Q: How does a nanobody grip a site that combines an exposed strand edge, a greasy patch between strand and helix, and a polar helix end? The target is a ubiquitin-like domain-containing protein from Micrococcales.

Target sequence: MPDRHIDISLEFNGQQLDLRVPTAVTLLRLSELIGTVLAQRGIRMPPRWRLRLKDKALALGDYDVIDDFPVGDGDVFQVVSAAD

Starting nanobody: EVQLVESGGRLVRTGGSLRLSCAASGFTLGNYLMGWFRQAPGKEREVVAAILYSVGMTTHASFVKGRFTISRDNAKNTVYLQMNSLKPEDTAVYYCAAQNVDDDSEPGTYQYWGQGTQVTVSS

Predicted starting complex, target first:
Amino acid sequence: MPDRHIDISLEFNGQQLDLRVPTAVTLLRLSELIGTVLAQRGIRMPPRWRLRLKDKALALGDYDVIDDFPVGDGDVFQVVSAAD
Amino acid sequence: EVQLVESGGRLVRTGGSLRLSCAASGFTLGNYLMGWFRQAPGKEREVVAAILYSVGMTTHASFVKGRFTISRDNAKNTVYLQMNSLKPEDTAVYYCAAQNVDDDSEPGTYQYWGQGTQVTVSS
């Protein structure tokens, strides 16, 4: 399986972080990977959070594989509270 | 023994390019977050780029956006920093560092560091 990556931006607390992320992963796995990098950068996260695509009518579930969807370079993911 | 050895630092002109290498020995990188850091005289060490080695996920500091790229070569257990469009403000000692992502170390604290390689960008 090719090791495909895309260049995205992560939007969090009015800040943007540019990431190059794998796409042969579920949204849940991508969230775990992003969480790992943010934690090691000392960035505090809400107690429960998830990723959401900004300005796209595309709602990914936790077990959707990013590669199967029209998500690509330049897309923005937002970190949103999942308390509800 | 765990070791990280940087190489490739040298004098280059403004606008030039340079590739730094970080060879790891004594451990496999598969469960590590690898980073490039830099420190100019009188300044605090700052993160330049990082790669989550197992999956190739990378981040870059905003001040190097579009100019520097971190990458890996699994066959060589090596991480690279490709530096393009170099500016005098990029002058610093560049360090390679590694953090085991499953370790209970303090967040943002890398456990292993190389000795550094000097990059000097002349105007």

A: It needs backbone hydrogen bonds, nonpolar packing and polar partners in the right places. All structures and outcomes here are computed, with no experiment behind them. Numbering runs sequentially along each chain, not by an antibody scheme.

At the start, the binder's CDR2 loop lays M57 against target V21, P22, L33, I34 and V37, while T58 pairs backbones with target R20. Framework residues K65 and R72 form salt bridges with target D18 and D3. Each step is compared with the template, meaning the best design so far.

Q: Is the T58→D + P107→L variant predicted to bind more strongly?

A: No, it is predicted to bind far more weakly, so the template stays. T58 pairs with the target strand at R20, and P107 in CDR3 only grazes target A39 and Q40. The variant has no reliable modelled placement, so contacts cannot show which replacement is responsible.

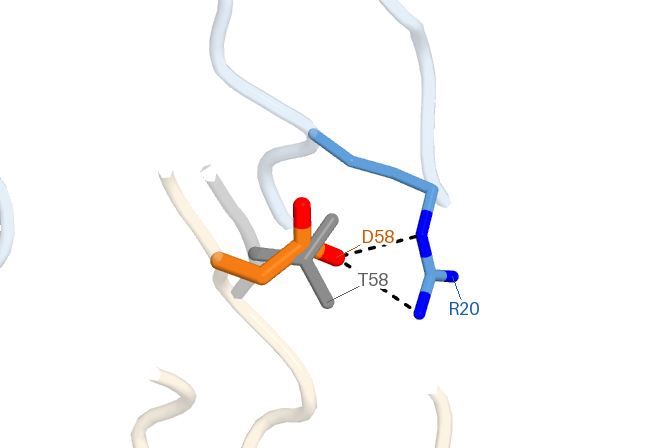
T58→D beside target R20, with the old side chain gray, the new one orange and target residues blue. In every panel, a dashed line is a polar contact in that particular model; some don't hold up in repeat predictions, and the text doesn't count them.

Q: How does T59→I compare with the template?

A: It probably matches it, and is not kept. T59 touches target V37 and hydrogen-bonds to R41. Isoleucine gives up that bond but lies against target L17, L19, V37 and R41. Nearby, binder H60 gains a backbone bond to target D18, while G56 loses its bond to target H5. The gains and losses may cancel.

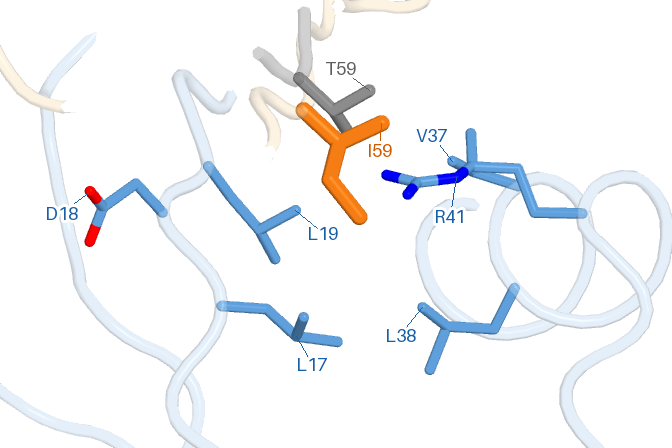
T59→I among target L17, D18, L19, V37, L38 and R41.

Q: What verdict would you give Q99→H?

A: Favourable: predicted binding goes up, and this becomes the template. Q99 in CDR3 hardly reaches target Q40, whereas histidine rests against it and forms a hydrogen bond. The backbone of binder T109 also bonds to Q40, although T59 loses its bond to target R41. The rigid ring may help seat CDR3 at the helix end.

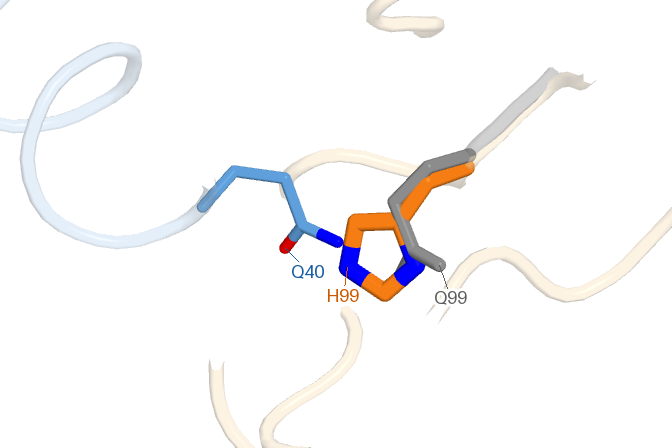
Q99→H beside target Q40.

Q: Is M57→L + T58→E expected to strengthen binding?

A: No, the prediction is comparable, and the pair is not carried forward. L57 keeps target V21, P22 and L33 but loses I34 and V37. E58 retains the backbone bond to target R20 and adds packing there, and T59 regains its bond to target R41. A level result could mean two neutral replacements or two opposing ones.

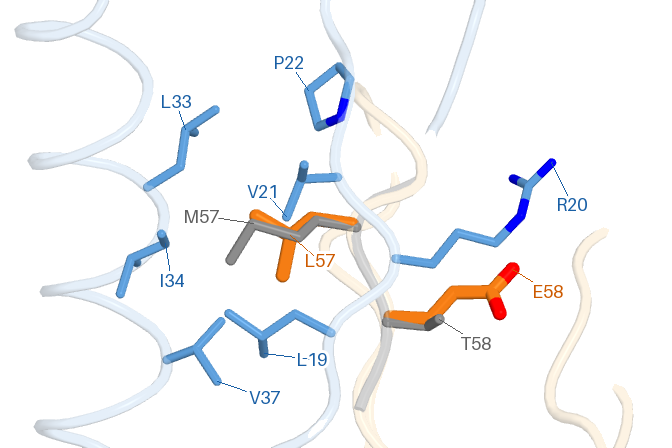
M57→L + T58→E with target L19 to P22, L33, I34 and V37.

Q: Evaluate T58→E alone against the template.

A: It probably underperforms, and is dropped. The backbone bond to target R20 persists, glutamate leans against that arginine, and T59 again bonds to target R41. These contacts don't explain the decline, but they show that placing an acid beside an arginine need not help.

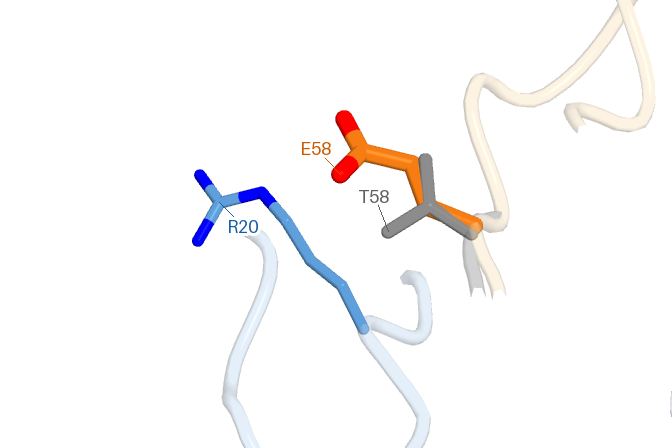
T58→E beside target R20.

Q: What is the verdict on V55→I?

A: Unfavourable: modelled binding goes down, so valine stays. Both residues touch target P22 and L33 and bond through their backbone to H5. Binder L52 gains contact with target V37, but the salt bridge from K65 to target D18 disappears. The extra bulk may shift how CDR2 sits.

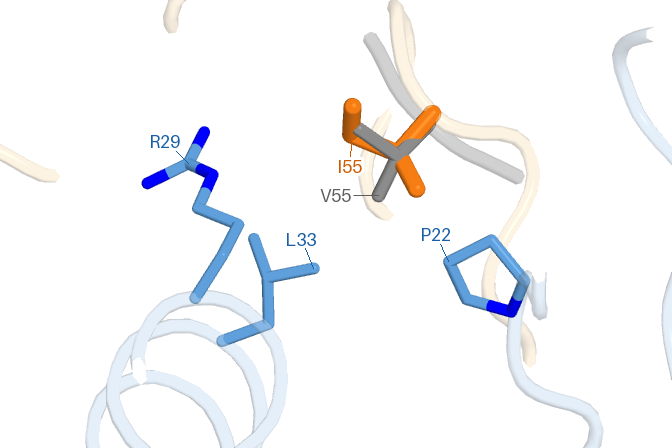
V55→I near target P22, R29 and L33.

Q: Is G56→T + H99→N predicted to bind more strongly?

A: No, predicted binding is far weaker, and neither is kept. G56 only brushes target H5 and R20, and T56 makes a backbone bond to H5. However, N99 has no stable contact where histidine holds target Q40, and binder G108 and T109 lose their backbone bonds to Q40. A loosened CDR3 is a plausible cause, though the two replacements aren't separated.

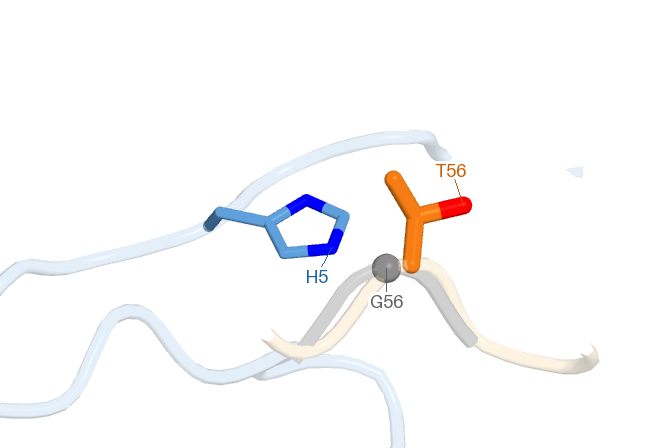
G56→T beside target H5.

Q: How does T58→Q + T109→V fare against the template?

A: It probably falls short, so the template stands. Position 58 keeps its backbone bond to target R20, and position 109 keeps its own to target Q40. Glutamine adds contact with R20, and T59 bonds to target R41. Nothing here explains the loss, although Q58 echoes the similarly long E58.

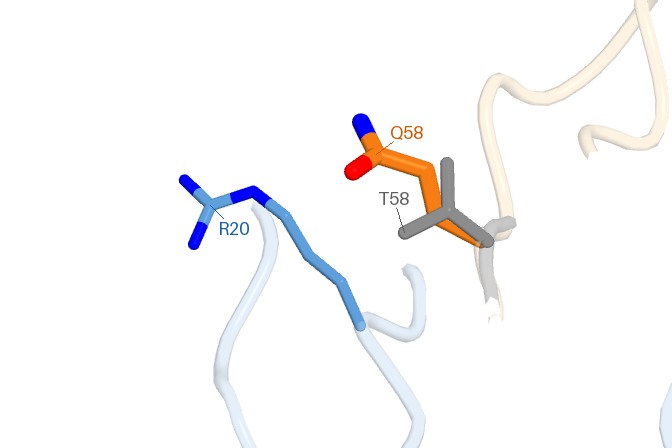
T58→Q beside target R20.

Q: How would you judge V55→N + T109→Q?

A: Strongly unfavourable: computed binding falls a long way, and both are dropped. The backbone bonds to target H5 and Q40 survive, but N55 lacks valine's packing against target P22 and L33. Binder L52 also leaves target L33, and G108 switches its backbone bond from target Q40 to A39. A polar amide probably suits the greasy patch poorly, though Q109 may contribute.

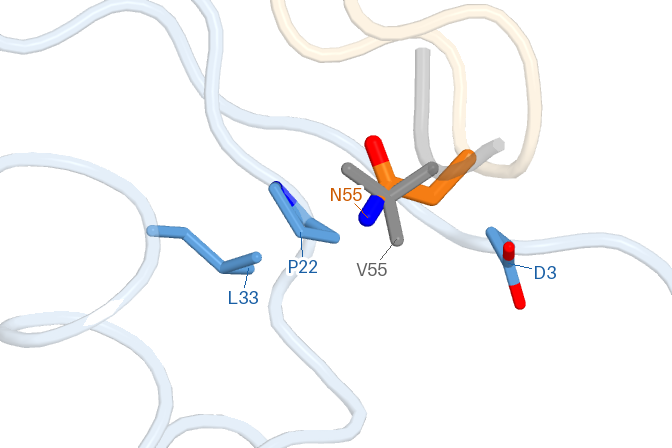
V55→N near target D3, P22 and L33.

Q: Is T58→D + V101→L expected to bind more tightly?

A: No, it is expected to bind far more weakly, and the template is unchanged. D58 keeps the backbone bond and adds packing and a salt bridge with target R20, while L101 touches target T36 as valine does. Despite some other gains around CDR2, binder G108 and T109 lose their backbone bonds to target Q40. That loss may outweigh the salt bridge, but neither replacement can be blamed alone.

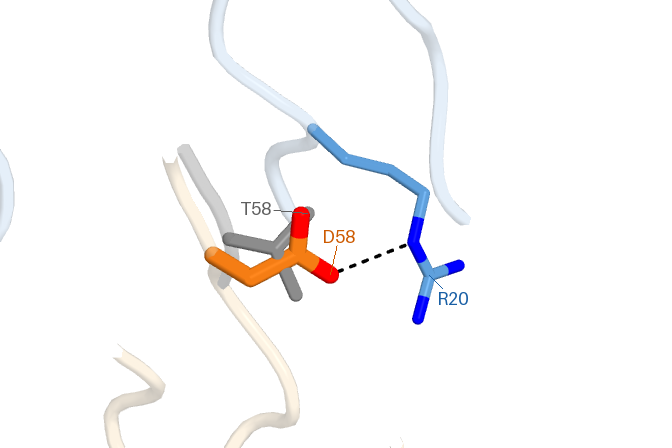
T58→D next to target R20.

Q: Evaluate M57→L by itself.

A: It probably outperforms the template, and takes its place. Leucine touches target V21, P22 and L33 without methionine's reach to I34 and V37. Binder L52 now covers V37, and T59 bonds to target R41. A less flexible, branched side chain may settle into this patch at lower cost. In hindsight, E58 seems to cancel this benefit when the two come together.

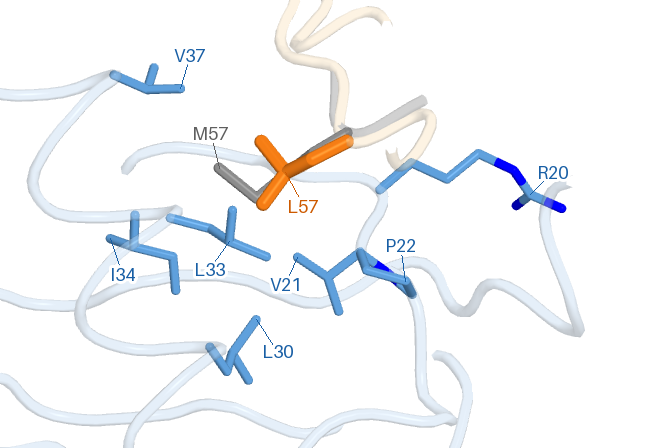
M57→L among target R20, V21, P22, L30, L33, I34 and V37.

Q: What verdict goes to the binder's L33→V + T58→S?

A: Favourable: predicted binding rises, and both enter the template. V33 in CDR1 still touches target Q40, and S58 keeps the backbone bond to target R20. Binder L57 now reaches target I34, T59 reaches target L19, and Y110 bonds to the backbone of Q40. Meanwhile G56 and H99 lose their hydrogen bonds to target H5 and Q40. Smaller side chains may let the loops settle differently, but the credit belongs to the pair.

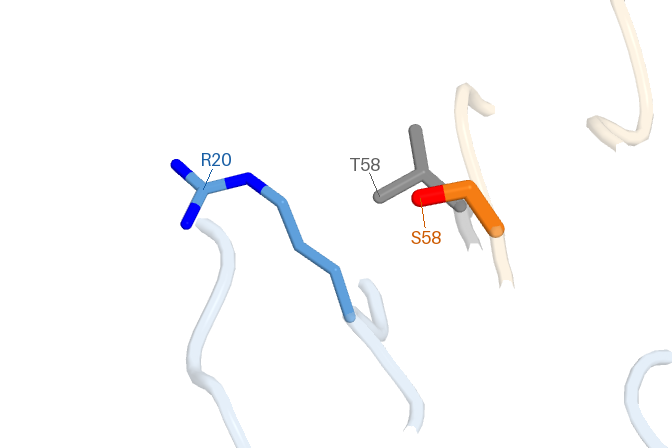
T58→S beside target R20.

Q: Is G108→Y predicted to bind more strongly?

A: No, it appears comparable in the prediction, so glycine stays. Its backbone bond to target A39 gives way to tyrosine resting on target G42, while binder P107 gains a backbone bond to target Q40. This looks like an even trade.

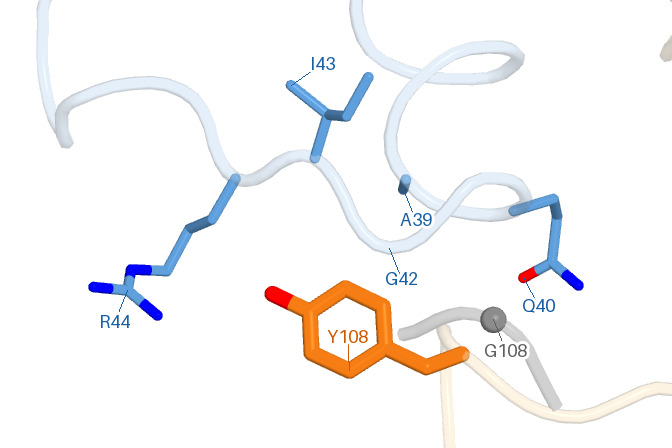
G108→Y near target A39, Q40, G42, I43 and R44.

Q: How does L57→M compare with the present template?

A: It probably underperforms, and leucine remains. Both side chains meet target V21, P22, L33, I34 and V37, so the contacts alone don't explain the difference. The preference for leucine now holds in two backgrounds, perhaps because of its shape or lower flexibility.

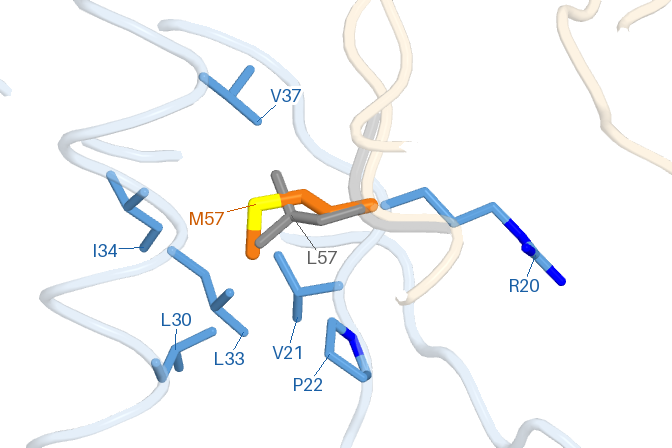
L57→M among target R20, V21, P22, L30, L33, I34 and V37.

Q: And your verdict on T109→N?

A: Neutral: modelled binding is flat, and threonine is retained. Either residue bonds to target Q40 through its backbone, which may be why this exchange of small polar side chains matters little.

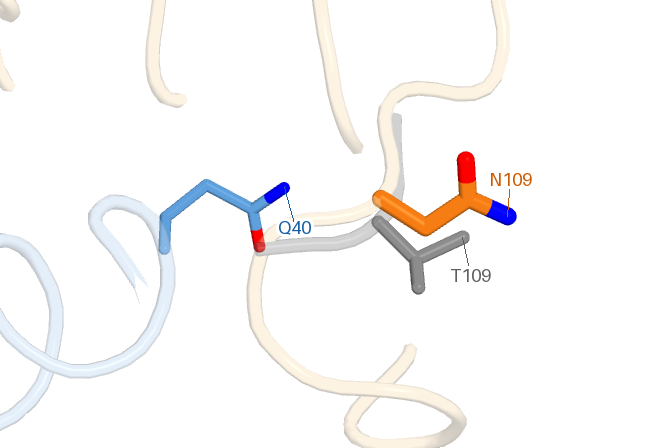
T109→N beside target Q40.

Q: Is T59→D + H99→S expected to improve binding?

A: No, computed binding is far weaker, and neither is adopted. D59 still touches target L19 and R41 and forms a salt bridge with R41, but lacks threonine's bond to the backbone of target D18. S99 hydrogen-bonds to target Q40 without histidine's packing, and binder T109 loses its bond to Q40. The new polar contacts apparently fail to repay these losses, though either replacement could dominate.

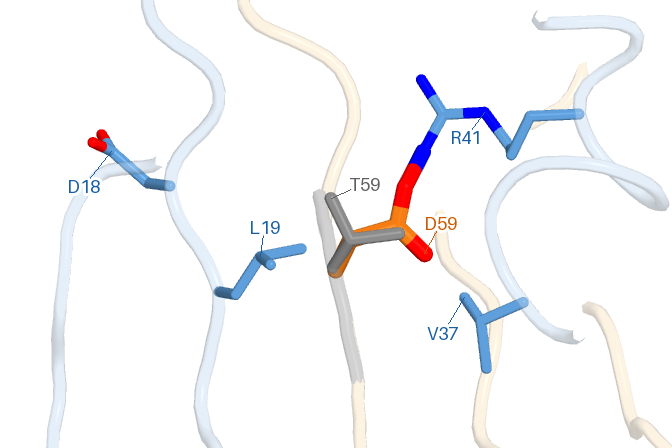
T59→D among target D18, L19, V37 and R41.

Q: Evaluate G56→Y + L57→K against the template.

A: It probably underperforms by a wide margin, and is dropped. In the template, G56 skims target H5 and R20, and L57 sits in the nonpolar patch. The variant has no dependable bound arrangement to inspect. Burying lysine's charge or crowding the loop with tyrosine could each be costly, but both are inferences.

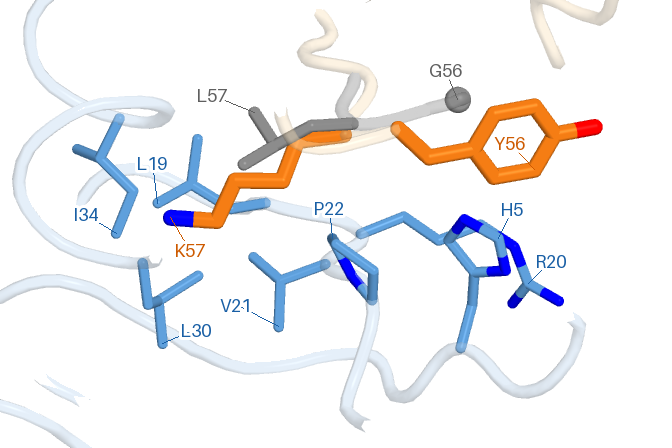
G56→Y + L57→K laid onto the template's pose, with target H5, L19 to P22, L30 and I34.

Q: Which design comes out best overall?

A: The one carrying L33→V + M57→L + T58→S + Q99→H. Its predicted binding is far better than that of the start, and its interface is modelled with confidence.

Final sequence: EVQLVESGGRLVRTGGSLRLSCAASGFTLGNYVMGWFRQAPGKEREVVAAILYSVGLSTHASFVKGRFTISRDNAKNTVYLQMNSLKPEDTAVYYCAAHNVDDDSEPGTYQYWGQGTQVTVSS

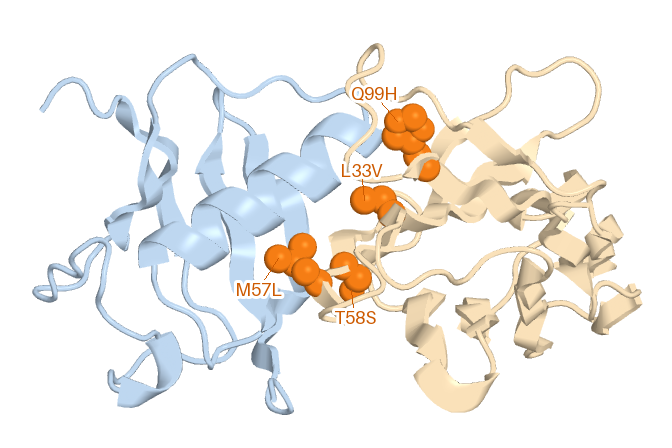
The whole final complex, with the target pale blue, the binder pale orange and side chains that differ from the start as orange spheres.

Q: What does this target want from a binder?

A: The predictions favour compact nonpolar side chains over target V21, P22, L33, I34 and V37: leucine at binder position 57 and valine at 55, supported by L52. Along the strand, they favour a small hydroxyl-bearing residue at 58, whose backbone pairs with target R20. Binder T59 links target D18, L19 and R41, although isoleucine does about as well, and K65 supplies a salt bridge to D18.

At the helix end, target Q40 is the hub. Binder V33, H99 and Y110 surround it, T109 bonds to it through the backbone, and V101 covers nearby target T36. Histidine is the favoured residue at 99, while 108 tolerates tyrosine and 109 asparagine.

The predictions argue against extra bulk at 55 and glutamate at 58. Less directly, paired replacements warn against polar or charged residues at 55 and 57, aspartate or glutamine at 58, and changes that pull the CDR3 backbone away from target Q40, even when a new salt bridge appears elsewhere.